The target was a Gene transfer agent family protein from Methylobacteriaceae, and the binder was a minibinder of 80 residues.

Target sequence: MSRTAHVAFFGDHDHTFDLAKPELIRELENLTGVGIGALVGRVIETRTFFHADLEAVLRLGLIGGGVHPKPAAHLVETYLPLMPLAEVQTIAIGTLAALWFGVKPTPEHIVNEETEQ

Starting binder sequence: SEEEELERRKEELKERMHRFLDEALKDASEKTKEAYKEYIDEMIDDLLAKLGPGKFDTVELIAISRIDQIANEVRRAMRQ

Predicted starting complex, target first:
């Protein structure tokens, strides 16, 4: 799992969102009209984002996570209208934070610690 | 002092996130909850160090997103 990958339930199952590829970052900047630093700021810090910013982050994140472009667009078109915006924003924040800071691995085997005695 | 206020605000943020974790992971064992609380505490410390003191609102939003991911992972594991 890439250190810039964010896993979140979206629509039908868990999906990987990963924006680390330079071509995806460039496309995101073209779509939103701002640099990646400003986009991260307006989505996470000031909450002055457009709905299109959230759509672009999720769609391009899915593509970076391995979903082909047409299926990625279909997923977003299908499920985005069905979700409270706070849930959409939460995924977008996770995706952008993973890109910017990386993700520290979660403790995968917390429950297993007891069985190793 | 300013340092005391920042430490108080950091402790308040961690406490809020612990309550959020307790609710999100209510069906998990106490050992699991405590391990994730430690994880979140370390993440908060790291992010505040990287972003600078006083960026509590930003760190809170990131922490909430991470806790949501954790809750989904734990729920899935418990279904298996």
């Amino acid at each position: 799992m890439s250190r810039t990958a964010h896993v979140a339930f979206f629509g039908d199952h868990d999906h990987t969102f990963d924006l680390a590829k330079p071509e995806l970052i460039r496309e995101l900047e073209n779509l939103t009209g701002v640099g990646i630093g400003a986009l991260v700021g307006r989505v996470i810090e000031t909450r002055t984002f457009f709905h299109a910013d959230l759509e672009a982050v999720l769609r391009l994140g899915l593509i970076g996570g391995g979903v082909h472009p047409k299926p990625a667009a279909h997923l977003v078109e299908t499920y985005l209208p069905l979700m409270p915006l706070a849930e959409v924003q939460t995924i977008a924040i996770g995706t952008l934070a993973a890109l910017w800071f990386g993700v520290k691995p979660t403790p995968e085997h917390i429950v297993n610690e007891e069985t190793e005695q | 002092s300013e340092e005391e206020e920042l430490e108080r605000r950091k402790e308040e943020l961690k406490e809020r996130m612990h309550r959020f974790l307790d609710e999100a992971l209510k069906d998990a064992s106490e050992k699991t909850k405590e391990a994730y609380k430690e994880y979140i505490d370390e993440m908060i410390d790291d992010l505040l160090a990287k972003l600078g003191p006083g960026k509590f609102d930003t760190v809170e939003l990131i922490a909430i997103s991470r806790i949501d991911q954790i809750a989904n992972e734990v729920r899935r594991a418990m279904r298996q």

Every structure and every change in binding described here was computed, not measured.

The first mutant carried Y36I + I70K on the starting binder, and its predicted binding to the target was inferior to that of the incumbent. Binder Y36, in helix 2, had lain against target T106, P107 and I110; isoleucine kept only the I110 contact. In helix 3, K70 gained a hydrogen bond to target T106, which I70 had only grazed. The loss of the broad aromatic side chain may have outweighed that bond, but the pair was not separated. The incumbent was retained.

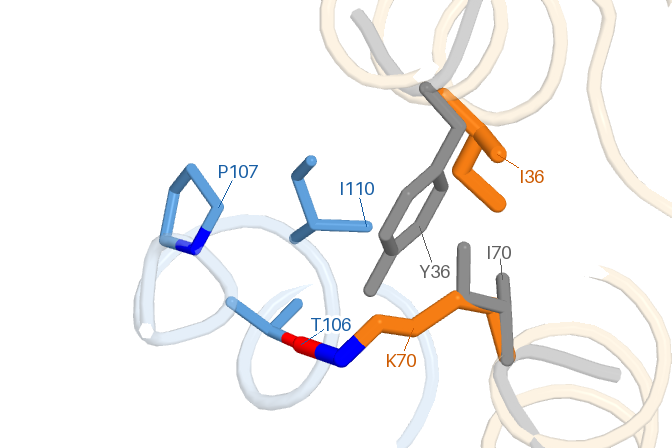
Close-up of Y36I and I70K with target residues T106, P107 and I110; the old side chains are gray, the new ones orange and the target's residues blue. Throughout, dashed lines are the polar contacts of just the one model drawn; the text counts only contacts that most of the models share.

The next mutant carried Y39L, and its predicted affinity came out behind that of the incumbent. Binder Y39, in helix 2, had made a hydrogen bond to the backbone of target K104 and had contacted K104, T106 and P107. Leucine kept only the contact with P107. Leucine has no polar group with which to replace the hydrogen bond, a likely reason for the loss. Y39 was kept.

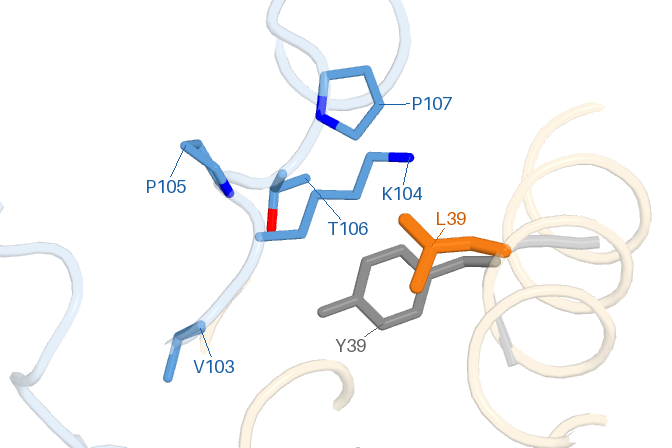
Close-up of Y39L with target residues V103, K104, P105, T106 and P107.

Once L61M was introduced, the binder was predicted to be neither tighter nor weaker. Position 61, in helix 3 of the binder, faced target I93, and both leucine and methionine rested against it. The two side chains are similar in size and both are nonpolar, which probably explains the tie. The substitution was not carried forward.

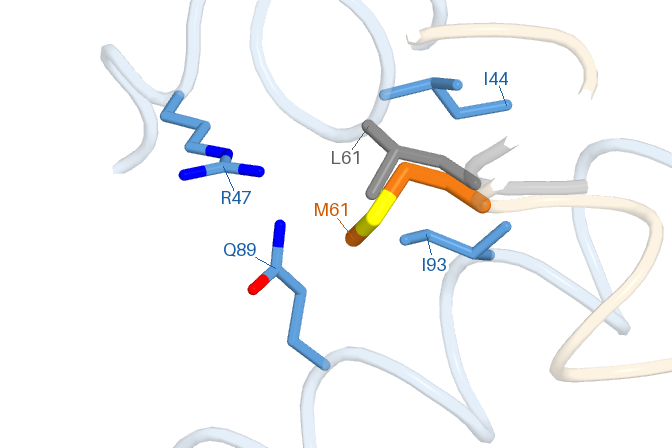
Close-up of L61M with target residues I44, R47, Q89 and I93.

Against the incumbent, the E42D + N72I mutant won on predicted affinity by a large margin. In helix 2, binder E42 had formed a salt bridge with target K104, whereas the shorter D42 was modelled with only marginal contact there. In helix 3, N72 had hardly met target F9, while I72 lay against V7, A8 and D14. The new nonpolar contact with V7 and A8 probably contributed, although the two substitutions were not tested apart. Both were carried forward, and this mutant became the incumbent.

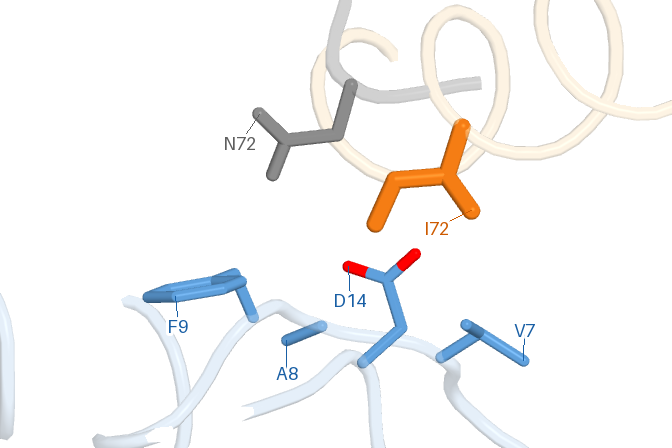
Close-up of N72I with target residues V7, A8, F9 and D14.

D68S + E73P, both in helix 3 of the binder, was predicted to be strongly unfavorable for binding. D68 had made only slight contact with target T90, and S68 did no more. E73 had been marginally placed near target T106, and P73 had no lasting contact with the target. These small changes do not account for so large a loss. Proline fits poorly within a helix, so a disturbed helix 3 is a possible cause, but the pair leaves this unproven. Neither substitution was kept.

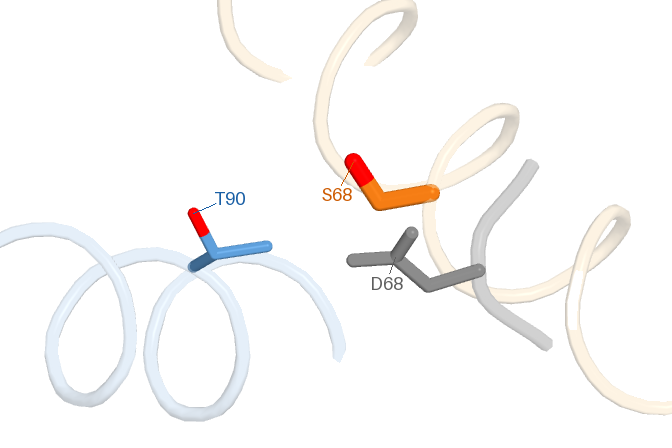
Close-up of D68S with target residue T90.

L47E + K55W, scored against the target, gave a large predicted loss in affinity. Binder L47, in helix 2, had rested against target F101, and K55, in the loop after that helix, had formed a salt bridge with target E45. Neither new side chain could be placed with confidence in the model. The substitutions put a negative charge where a nonpolar residue had met an aromatic ring and removed the positive charge facing E45; either change, or both, could have been responsible. The incumbent stood.

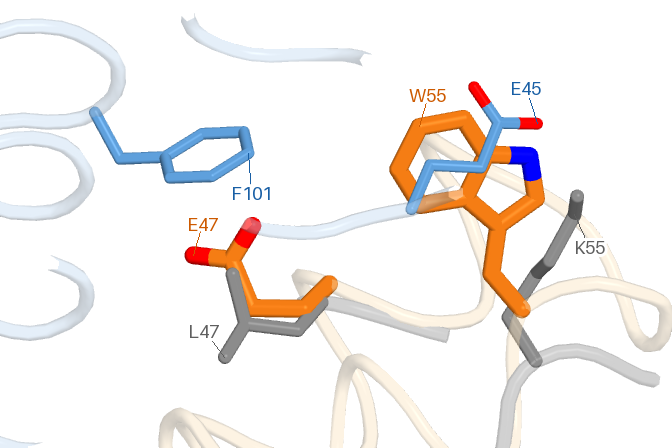
Close-up of K55W and L47E with target residues E45 and F101.

The L51V + M78L mutant was compared with the incumbent, and its predicted binding was superior. In helix 2, both L51 and V51 contacted target F101; in helix 3, both M78 and L78 contacted target E114. The partners were thus unchanged, and the contacts do not explain the gain or show which substitution supplied it. Both were carried forward in the new incumbent.

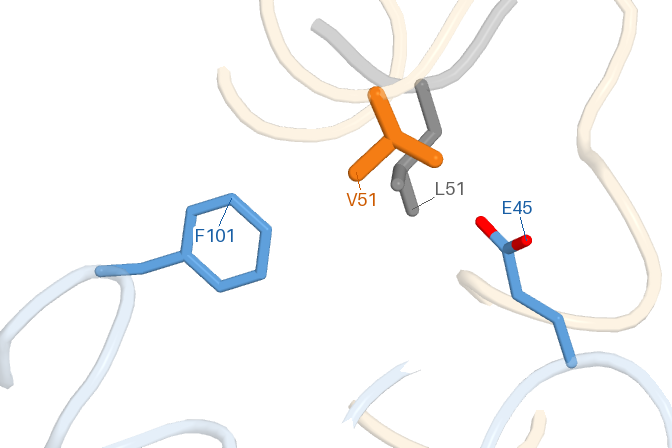
Close-up of L51V with target residues E45 and F101.

The predicted affinity of the D68N mutant came out even with that of the incumbent. Binder D68, in helix 3, had touched target T90 only lightly, and N68 did the same. Removing the negative charge seemed to matter little, presumably because the side chain had no substantial partner on the target. D68 was retained.

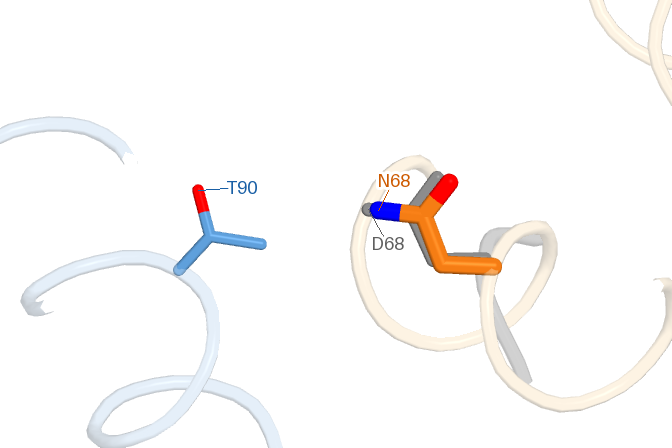
Close-up of D68N with target residue T90.

Once R66H was introduced, the binder was predicted to be much weaker. Binder R66, in helix 3, had lain along target V103, and H66 made only marginal contact with that residue. Histidine is the smaller side chain, and its reduced reach is a plausible reason for the loss. R66 was kept.

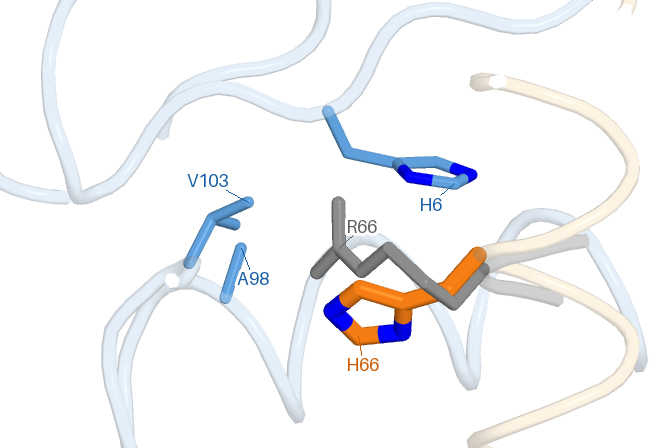
Close-up of R66H with target residues H6, A98 and V103.

Against the incumbent, the D46Y + E73Y mutant lost on predicted affinity, again by a large margin. In helix 2, binder D46 had formed a salt bridge with target K104; Y46 instead made a hydrogen bond to the backbone of target F101. In helix 3, E73 had barely met target M1 and T106, whereas Y73 contacted V7, T106 and E108. Hydrogen bonds from binder S65 to the backbone of T90 and from Q69 to H6 disappeared. The added aromatic contact evidently did not compensate for these losses, among which the salt bridge may have weighed most. Neither tyrosine was carried forward.

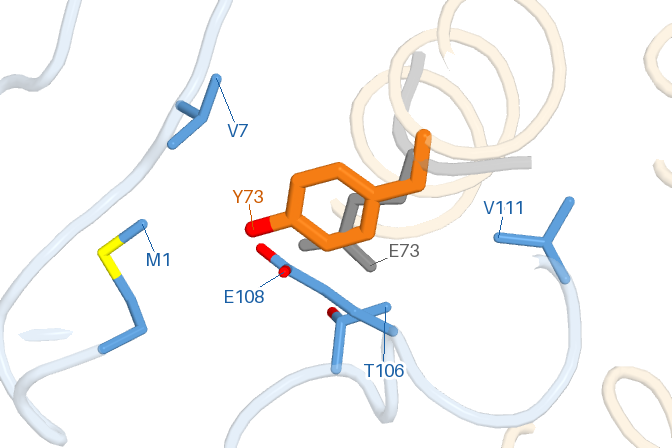
Close-up of E73Y with target residues M1, V7, T106, E108 and V111.

Y39L was then tested again, now in the improved incumbent, and was predicted to be strongly unfavorable for binding. As before, the tyrosine's hydrogen bond to the backbone of target K104 and its contacts with K104 and T106 were lost, leaving leucine against P107. Binder E73 gained a hydrogen bond to T106, but R76 no longer lay against D14. The missing polar group of tyrosine again offers a reasonable explanation. Y39 remained.

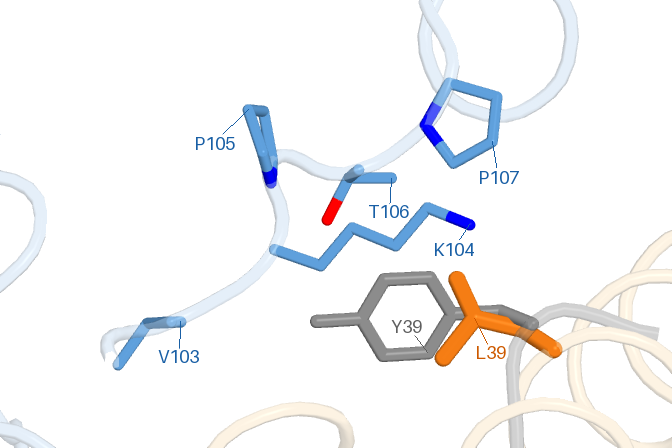
Close-up of Y39L in the improved binder with target residues V103, K104, P105, T106 and P107.

M43N, scored against the target, gave a predicted gain in affinity. Position 43, in helix 2 of the binder, had no lasting contact with the target either before or after the substitution. Elsewhere, binder D46 now lay against target K104, and R66 exchanged its contact with V103 for a hydrogen bond to the backbone of G102, while S65 lost its bond to the backbone of T90. The gain therefore cannot be traced to a direct contact by N43. As the only substitution made, however, M43N was responsible for the improvement, and it was carried forward in the new incumbent.

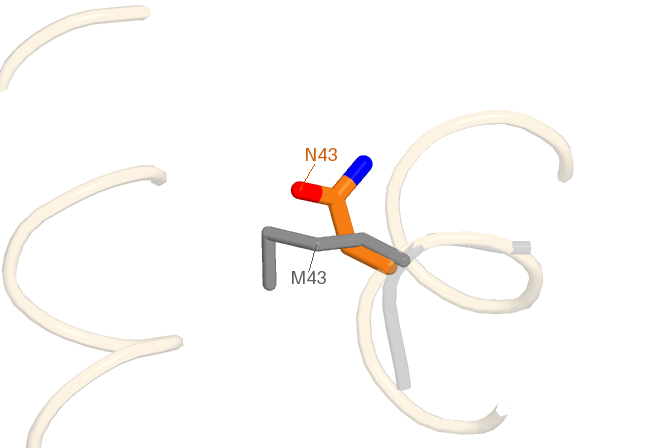
Close-up of M43N, with no target residue close enough to be drawn.

The R66I + R76K mutant was compared with the incumbent, and its predicted binding was inferior. Both positions lie in helix 3 of the binder. R66 had made a hydrogen bond to the backbone of target G102, and I66 had no lasting contact. R76 had formed a salt bridge with target D14, which K76 approached only marginally despite keeping the positive charge. The lost polar interactions fit the outcome, though the share of each substitution is unknown. Both arginines were retained.

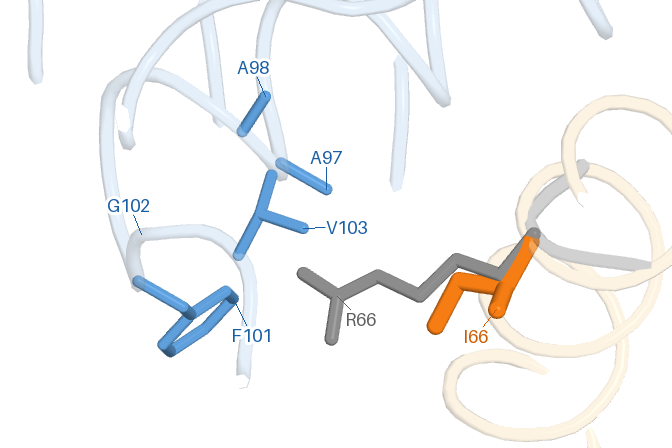
Close-up of R66I with target residues A97, A98, F101, G102 and V103.

The predicted affinity of the L61A + Q69S mutant came out ahead of that of the incumbent. In helix 3, A61 still rested against target I93 despite its smaller size. S69 kept the hydrogen bonds of Q69 to the H6 side chain and to the backbone of V7, but gave up its wider contact with those residues. Nearby, binder E73 gained a hydrogen bond to T106 while sitting close to the like charge of E108. The gain might reflect smaller side chains that preserved the essential contacts, but the pair does not reveal which one mattered. Both were carried forward, giving a new incumbent.

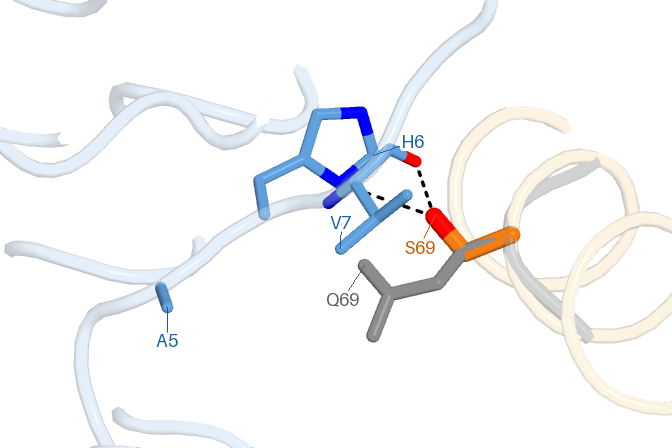
Close-up of Q69S with target residues A5, H6 and V7.

Once Y39D was introduced, the binder was predicted to be much weaker. Y39 had made its hydrogen bond to the backbone of target K104 and had contacted K104, P105, T106 and P107. D39 retained only a slight contact with K104. Its negative charge might have suited the lysine, but the small side chain apparently could not replace the tyrosine's broad contact. Y39 was kept.

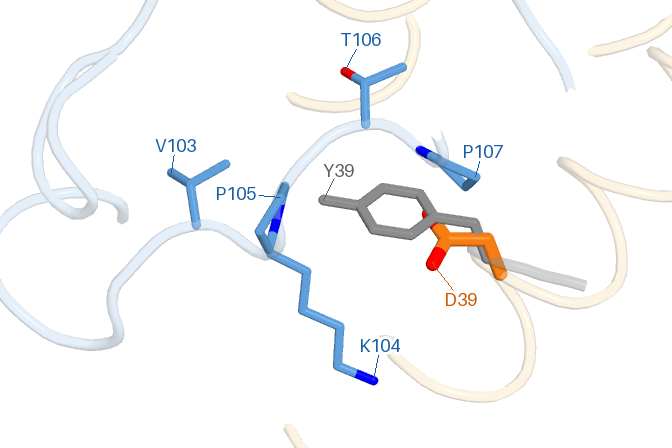
Close-up of Y39D with target residues V103, K104, P105, T106 and P107.

Against the incumbent, the K31R + S65A mutant tied on predicted affinity. In helix 2, R31 kept the contact of K31 with target I110 and added a salt bridge with E113. In helix 3, S65 had touched H6, T90, I93 and G94 only lightly, and A65 differed little. The added salt bridge brought no net benefit, and any opposing effects of the two substitutions cannot be separated. The incumbent was unchanged.

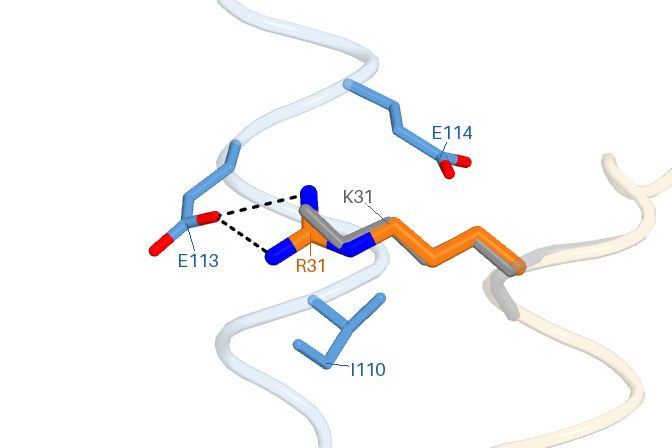
Close-up of K31R with target residues I110, E113 and E114.

The best binder overall was therefore the L61A + Q69S mutant, which also carried E42D, M43N, L51V, N72I and M78L and was predicted to bind far better than the starting binder.

Final binder sequence: SEEEELERRKEELKERMHRFLDEALKDASEKTKEAYKEYIDDNIDDLLAKVGPGKFDTVEAIAISRIDSIAIEVRRALRQ

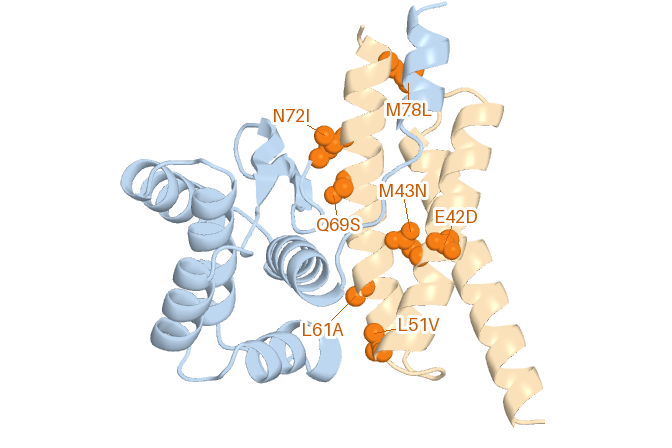
The whole final complex, with the target in pale blue, the binder in pale orange and the side chains that differ from the start shown as orange spheres.

Taken together, the predictions favored a binder that met the target's K104 to P107 segment with a tyrosine at position 39, where leucine failed twice and aspartate once. They also favored arginine at 66, since histidine alone was worse and isoleucine was worse alongside R76K. In the final model, acidic residues at 42 and 46 faced K104, and R75 and R76 paired with D14. Nonpolar side chains at 47 and 51 suited F101, and isoleucine at 72 suited V7 and A8, although its benefit was seen only together with E42D. Position 61 needed only a nonpolar residue against I93, and a small polar residue at 69 sufficed for H6 and the V7 backbone. Asparagine at 43 helped without touching the target. Position 68 tolerated asparagine. The changes to avoid were the loss of Y39 or R66 and, with less certainty because each was tested in a pair, a negative charge facing F101, loss of the acid at 46, and proline at 73.